Engineer: What surface does the binder cover on this DUF4085 domain-containing protein from Ruminiclostridium cellobioparum?

Target: MKYFTKKLWADIQNEKKYEETRDLWDNAVSEYHKQFEGLKSRLPVDVYEIYKQYSLHDSRIVSLEAVNYSPIKRSNKSKRSNKSICVTLKISIDDNILIFEYKNVTDINFKYSVENQKFEDINDNLGYIGYDELTEKNKNYLMHEFLLSTGNTIEIIFKNVKVFLG

Starting minibinder: HRRLTAEGFGAIQQTVLVKHVRAALAERRRDPALRALSERAWRERVKHRRGLHRLPEETGQRLLDEAFRRVEAE

Here is the predicted structure of the unmutated complex.
Amino acid sequence: MKYFTKKLWADIQNEKKYEETRDLWDNAVSEYHKQFEGLKSRLPVDVYEIYKQYSLHDSRIVSLEAVNYSPIKRSNKSKRSNKSICVTLKISIDDNILIFEYKNVTDINFKYSVENQKFEDINDNLGYIGYDELTEKNKNYLMHEFLLSTGNTIEIIFKNVKVFLG
Amino acid sequence: HRRLTAEGFGAIQQTVLVKHVRAALAERRRDPALRALSERAWRERVKHRRGLHRLPEETGQRLLDEAFRRVEAE
């Protein structure tokens, strides 16, 4: 996370730090959206418009699946999509399932830990999405990062993404 | 599966915000410190603590105002 960091999120929730943190937060919002507007030509129009206007805050990760199609696919019809890992991320928000499909994935980084979790919180081991960021990785690839309420993160580096309602 | 549109996601987001506003109102009713805040100051805290603060100021404010209006119409 480059803009909505763990520290900034913790500090904005601390009453003693709120007023001094508020200006830092507003600057992070401004800088994030300035760079995000630069991604308009690199995202499907529906994905761009969703992320321009809305947030995934308080949604929950349902599943993360990576599939290597190289050894499975025997068809000659799909020359590009069969050369890399495809990732499917399912997110629950208010009784709806959003399905993110990432293609041409080069990196998948997911760190999961339940250290010090209470047993009555077992069904909340991933918590909820605090924030997510769509950014440029380089000229050819984008990065999608998630900061979870448990402090865990998910990072996916990809070329193409689509979003569906399940 | 259907491709998700900005309009479709906006409807989902509005439902989520209405739930947040209901919870915030319930919290305010049982906390004298929150009732001591002006309406404007309290709504600002709801915006920041409920995740709207990732959005540009005018966008986040518009979404929050719509959610409050919907709850008040109930």

Analyst: It reaches from a strand at the target's C-terminus, across a largely hydrophobic patch, to helices near the N-terminus. All structures and binding changes here are computed predictions, not measurements.

Engineer: What does the binder replacement Glu44Arg do? The glutamate, in helix 3, forms a salt bridge with target Arg22.

Analyst: Predicted binding is essentially unchanged, so the starting design stays. Two positive charges now sit close together, which suggests the bridge matters little or that new contacts elsewhere compensate.

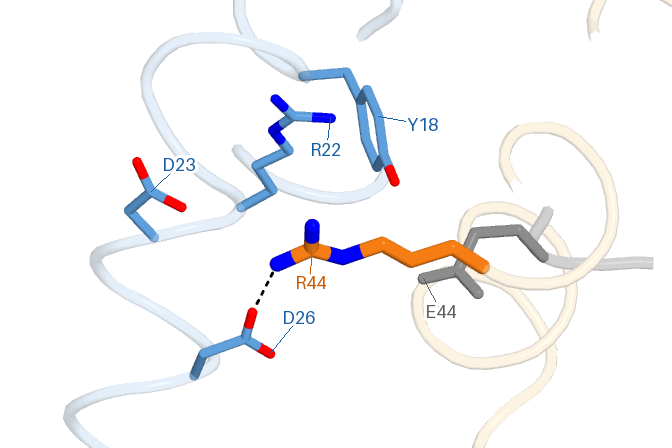
Glu44Arg near target Tyr18, Arg22 and Asp26, with the old side chain gray, the new one orange and target residues blue. Here and below, any dashes link polar atoms that lie close in one sampled model; the text goes by what most predictions agree on, which may be fewer bonds.

Engineer: And Ile12Asn + Gln13Leu + Thr15Arg + Arg54Phe? In helix 1, Ile12 rests on target Ile93 and Asn96, Gln13 hydrogen-bonds to target Ser55, and Thr15 grazes target Asp94. Loop residue Arg54 contacts target Phe4 and Tyr131.

Analyst: This mutant underperforms badly in silico, with no reliable placement on the target. Losing hydrophobic packing and side-chain hydrogen bonds together may be responsible.

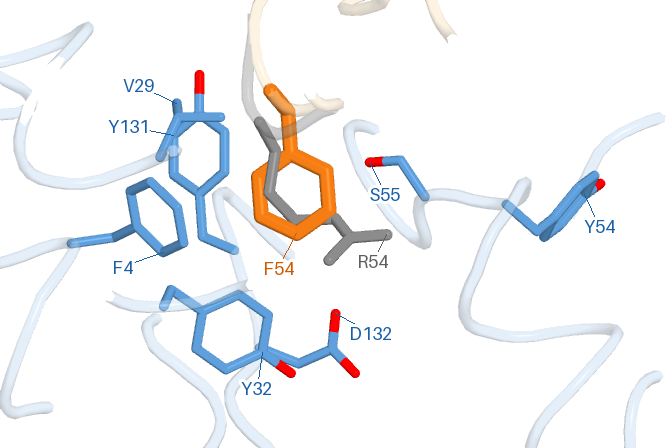
Arg54Phe with target Phe4, Tyr54 and Tyr131.

Engineer: What about Leu4Met + Phe9Ile + Ile12Val + Arg49Lys? Leu4 and Phe9 share target Ile50 and Leu98, Ile12 meets target Ile93, and Arg49 makes only glancing contact.

Analyst: Predicted binding is sharply reduced, and the pose is uncertain. The replacements look conservative, but shrinking both Phe9 and Ile12 could leave the hydrophobic patch poorly filled.

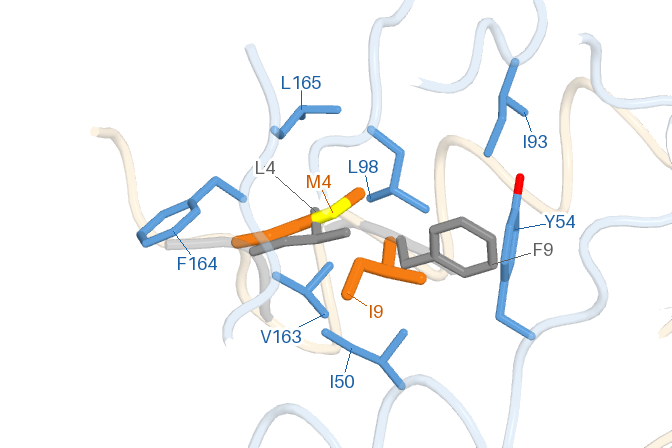
Leu4Met and Phe9Ile with target Ile50, Tyr54 and Leu98.

Engineer: How does Ala6Gln + His53Lys + Pro56Tyr fare? Ala6 touches target Glu49, His53 hydrogen-bonds to target Trp25 and Tyr131, and Pro56 lies against target His33.

Analyst: It is computed to be highly unfavorable. No dependable complex emerges, though removing the proline might loosen the loop that carries His53.

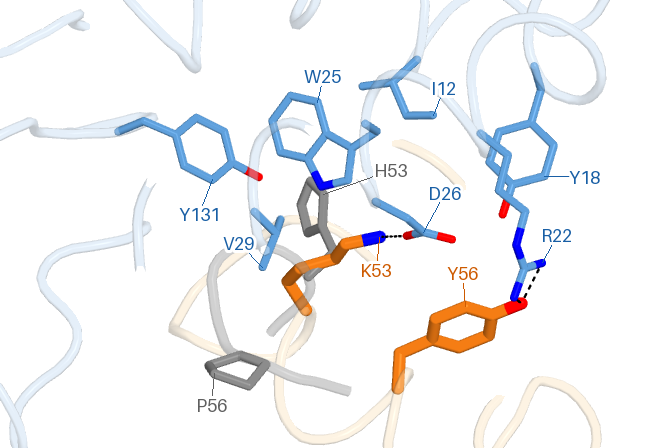
His53Lys and Pro56Tyr with target Trp25, Val29 and Tyr131.

Engineer: And Arg54Gln alone? Besides touching target Phe4 and Tyr131, the arginine hydrogen-bonds to the backbone of target Tyr51 and Tyr54.

Analyst: It outperforms the start in silico and becomes the best design so far. Gln54 keeps the aromatic contacts and now hydrogen-bonds to target His33 and the backbone of target Asp132. A shorter, neutral side chain probably suits this partly aromatic site better.

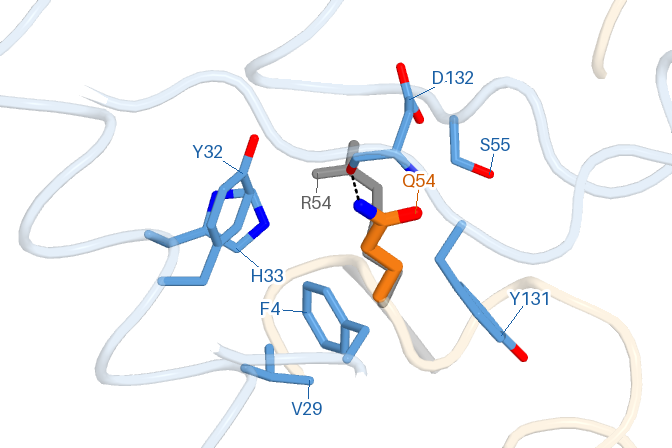
Arg54Gln with target Phe4, His33, Tyr131 and Asp132.

Engineer: From there, what about Phe9Val + Gln13Asp + Glu44Ala + His53Phe? Phe9 sits in the hydrophobic patch, while the others bond to target Ser55, Arg22 and Tyr131, respectively.

Analyst: A large loss of affinity is expected, and the binder finds no convincing position. Valine probably fills too little of the ring's space, though the lost polar bonds may also count.

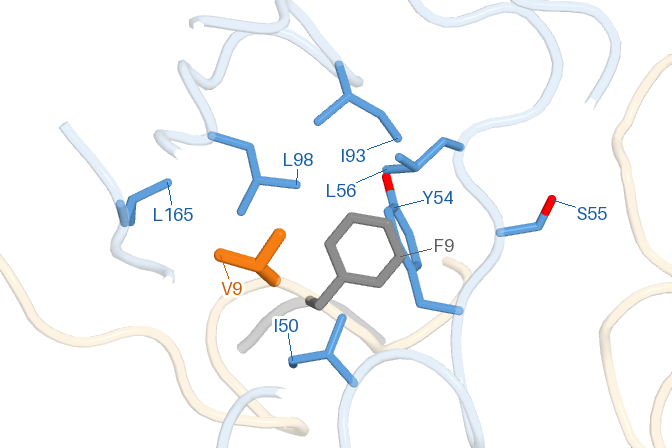
Phe9Val with target Ile50, Tyr54, Leu56 and Leu98.

Engineer: And Arg3Lys + Ile12Glu + Arg45Val + Arg50Lys? Arg3 pairs with target Asp46, Ile12 touches target Ile93, Arg45 bridges target Glu15 and Glu19, and Arg50 skims target His57.

Analyst: Predicted binding falls steeply, leaving no trustworthy pose. A charge beside target Ile93 and no partner for the target's glutamates are both plausible causes.

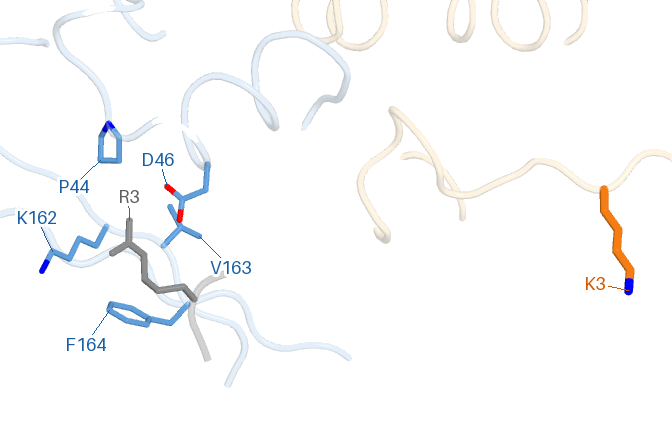
Arg3Lys, laid onto the earlier design's pose, with target Asp46, Lys162 and Phe164.

Engineer: What of Thr15Tyr + Glu44Ser + Arg45Phe + Gly51Asn? Thr15 touches target Asp94, Glu44 and Arg45 form helix 3's salt bridges, and Gly51's backbone bonds to target Ser55.

Analyst: This mutant is computed to be strongly unfavorable. Tyr15 still meets target Asp94, but those bridges and the Gly51 bond vanish, and Phe45 only brushes target Tyr18. An uncharged ring seems a poor match for the acidic neighbors.

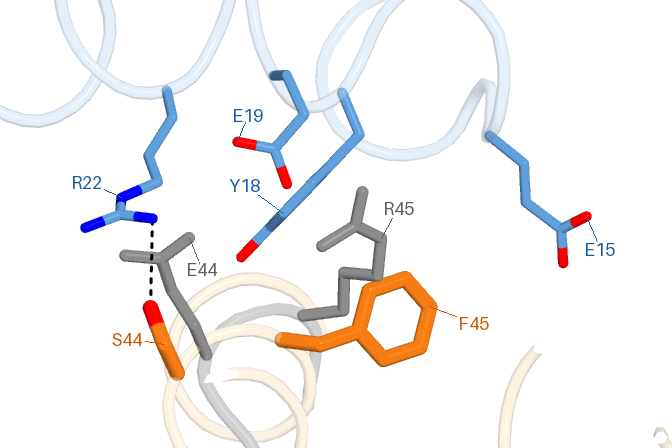
Arg45Phe and Glu44Ser with target Glu15, Tyr18, Glu19 and Arg22.

Engineer: How about Leu4Ala + His20Lys + His53Asn + Glu72Asp? Leu4 contacts target Ile50 and Leu98 and pairs backbones with target Val163. His20 bonds to target Asp58, His53 to target Trp25 and Tyr131, and Glu72 has no lasting contact.

Analyst: Predicted binding is improved, and all four are carried forward. Ala4 gives up target Ile50 and Leu98 but keeps the backbone pairing, Asn53 preserves the histidine's contacts, and Lys20 forms a salt bridge with target Asp58. That charge pair may help, although no replacement is isolated.

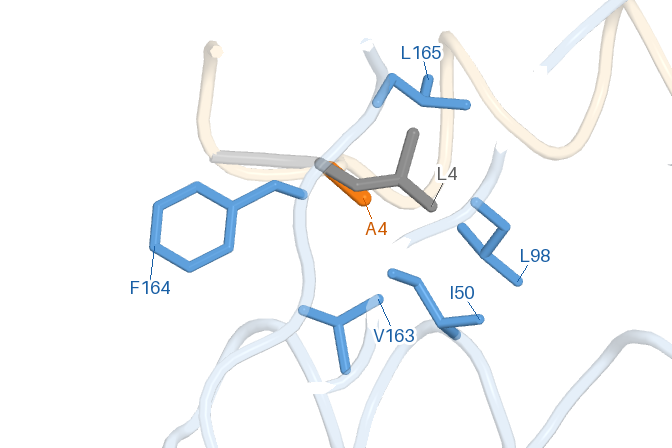
Leu4Ala with target Ile50, Leu98, Val163 and Leu165.

Engineer: Then Arg3Asn + Ala4Met + Ala6Leu? Arg3 bridges to target Asp46, Ala4 lies along the target's terminal strand, and Ala6 touches target Glu49.

Analyst: It underperforms the best design so far in silico. The salt bridge and the backbone bond to target Val163 disappear, while Leu6 meets target Ile50 and Gln53. Added bulk may pry the binder's N-terminus off the strand.

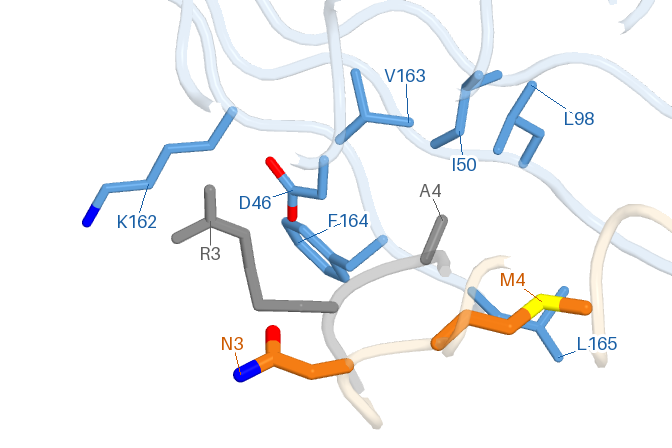
Ala4Met and Arg3Asn with target Asp46, Val163, Phe164 and Leu165.

Engineer: And Arg50Leu? That helix 3 arginine only grazes target His57.

Analyst: No real change in affinity is expected, and it isn't kept. Leucine is equally peripheral, which probably explains the tolerance.

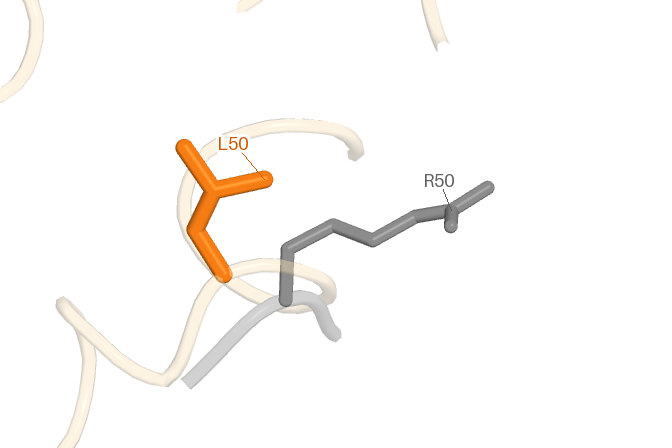
Arg50Leu, with no target residue close enough to be drawn.

Engineer: What about Thr15Tyr + Glu44Asp + Arg45Pro + Leu55Tyr? Thr15 skims target Asp94, Glu44 and Arg45 hold their salt bridges, and Leu55 rests on target Gln53 and Tyr54.

Analyst: Predicted binding is greatly reduced, with no credible docking. Proline removes Arg45's charge and could distort helix 3, but the other replacements may share the blame.

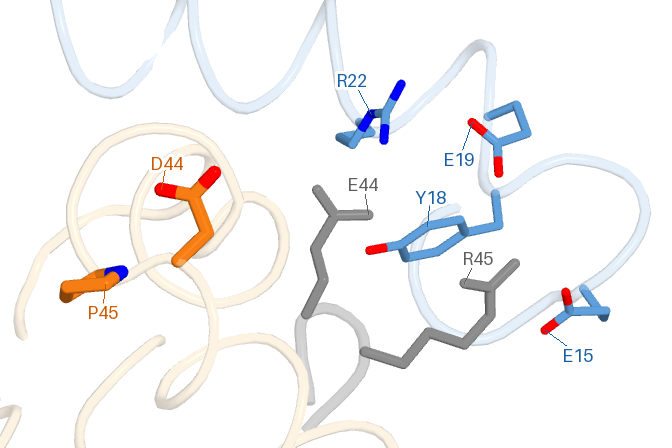
Arg45Pro and Glu44Asp, laid onto the earlier design's pose, with target Glu15, Glu19 and Arg22.

Engineer: And Gln13Tyr + Glu27Leu + His48Gln? Gln13 touches target Tyr54 and bonds to target Ser55, Glu27 has no consistent partner, and His48 contacts target Ile12, Tyr18, Arg22 and Asp26.

Analyst: The set is expected to enhance affinity and joins the best design so far. Tyr13 lies against target Tyr54 and Ser55, Gln48 bonds to the backbone of target Ile12, and Leu27 stays off the interface. Aromatic packing or the new bond could explain the gain.

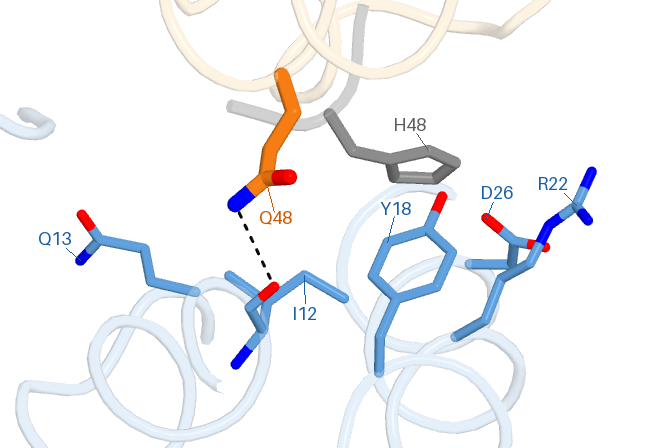
His48Gln with target Ile12, Tyr18, Arg22 and Asp26.

Engineer: What does Phe9Tyr do? The ring sits among target Ile50, Tyr54, Leu56, Ile93 and Leu98.

Analyst: It performs about equally in silico, so phenylalanine stays. Tyrosine keeps that packing and adds a hydrogen bond to the backbone of target Ser55, perhaps just repaying the cost of burying a hydroxyl.

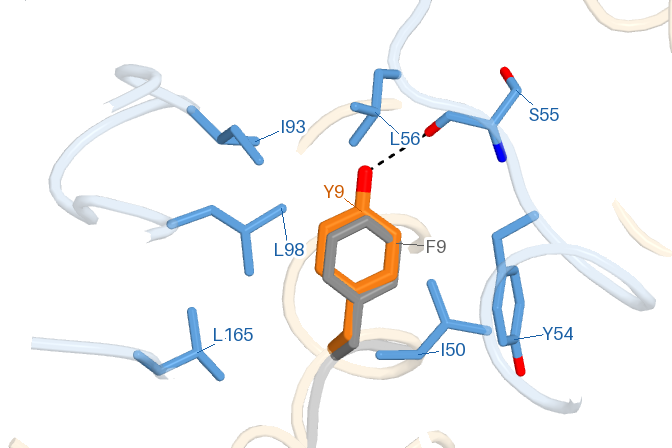
Phe9Tyr with target Ile50, Tyr54, Ser55 and Leu98.

Engineer: And Phe9Leu + Ile12Gly + Arg50Met + Leu55Met? Phe9 fills that patch, Ile12 now touches target Asn96 and Leu165, Arg50 now pairs with target Asp58, and Leu55 meets target Gln53 and Tyr54.

Analyst: Computed binding is far weaker. Leu9 misses target Leu56 and Ile93, Gly12 scarcely makes contact, and Met50 loses the salt bridge, while Met55 keeps its partners. Thinner hydrophobic packing is a likely cause.

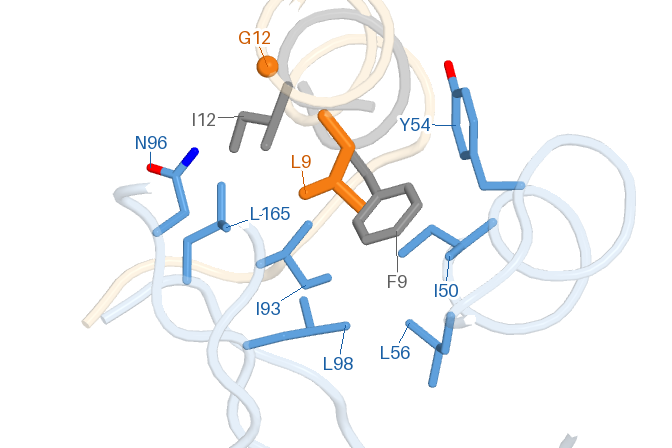
Phe9Leu and Ile12Gly with target Leu56, Ile93, Asn96 and Leu165.

Engineer: How does Arg2Ala + Arg3Ser + Leu55Ile fare? Arg2 pairs backbones with target Leu165, Arg3 lies on target Lys162 and Phe164, and Leu55 on target Gln53 and Tyr54.

Analyst: It is expected to reduce affinity. Ile55 keeps its contacts and Ser3 bonds to target Asp46, but the backbone bonds to target Leu165 and Val163 are gone. The binder's N-terminus appears to slip along the strand.

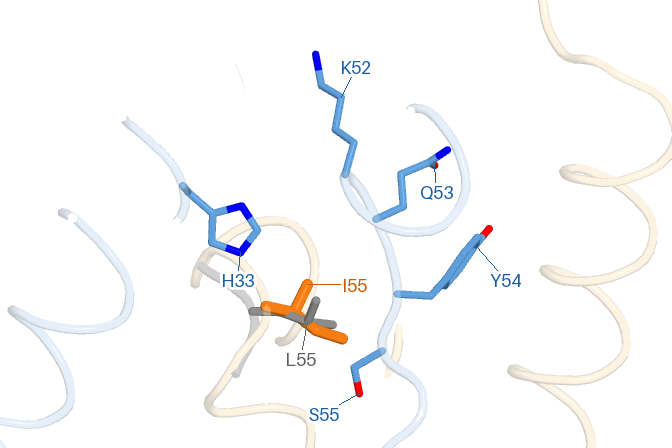
Leu55Ile with target His33, Gln53 and Tyr54.

Engineer: What about Ala4Trp + Ile12Leu + Arg50Phe + Gly51Ser? Ala4 pairs with target Val163, Ile12 touches target Asn96 and Leu165, Arg50 bridges to target Asp58, and Gly51 makes little contact.

Analyst: The combination is computed to be unfavorable. Trp4 reaches target Leu98, Leu12 target Ile93 and Ser51 target Arg22. However, the backbone pairing with target Val163 and the Arg45 and Arg50 bridges to target Glu15 and Asp58 are lost, probably outweighing those gains.

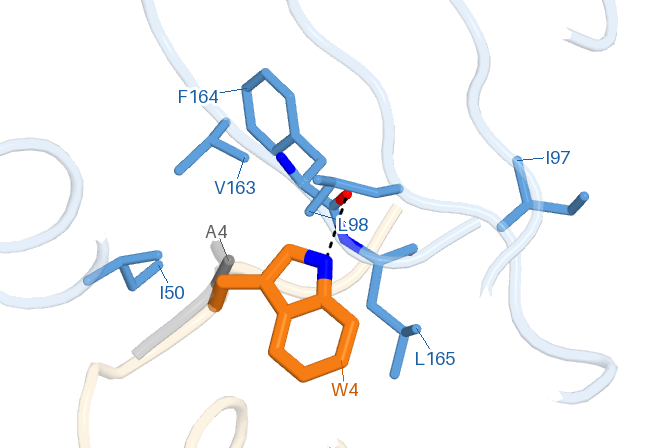
Ala4Trp with target Leu98, Val163, Phe164 and Leu165.

Engineer: Which design is best overall?

Analyst: The one carrying Leu4Ala + Gln13Tyr + His20Lys + Glu27Leu + His48Gln + His53Asn + Arg54Gln + Glu72Asp. It far outperforms the start in silico, with a confidently predicted interface.

Final minibinder: HRRATAEGFGAIYQTVLVKKVRAALALRRRDPALRALSERAWRERVKQRRGLNQLPEETGQRLLDEAFRRVDAE

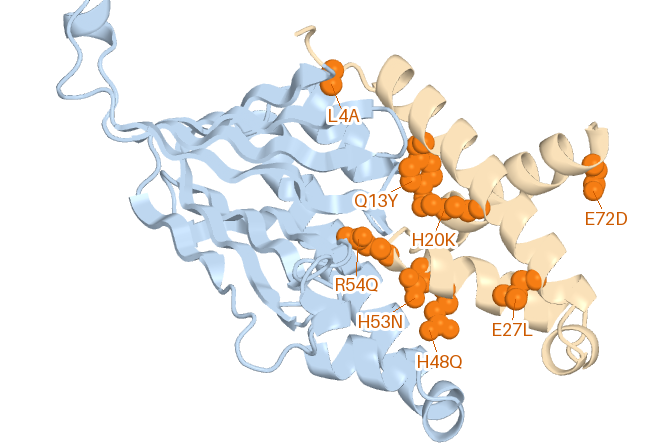
The whole final complex, with the target pale blue, the binder pale orange and side chains that differ from the start as orange spheres.

Engineer: So what does this target want from a binder?

Analyst: The predictions favor an aromatic ring at binder position 9, in the patch around target Ile50, Tyr54 and Leu98, supported by Ile12 and Tyr13. They favor backbone pairing of binder positions 2 and 4 with target Leu165 and Val163, where a small alanine at 4 is sufficient.

Around that core, they favor positive side chains at binder positions 20 and 45, facing target Asp58 and Glu15. Neutral amides suit binder positions 48, 53 and 54, near target Ile12, Trp25 and Tyr131. Of the retained replacements, only Arg54Gln shows its predicted benefit in isolation.

They argue against losing the binder's ring at 9, putting small or polar residues at 12, removing Arg45's charge, or disturbing the N-terminal backbone pairing. Those warnings come from combined replacements, so each remains an inference.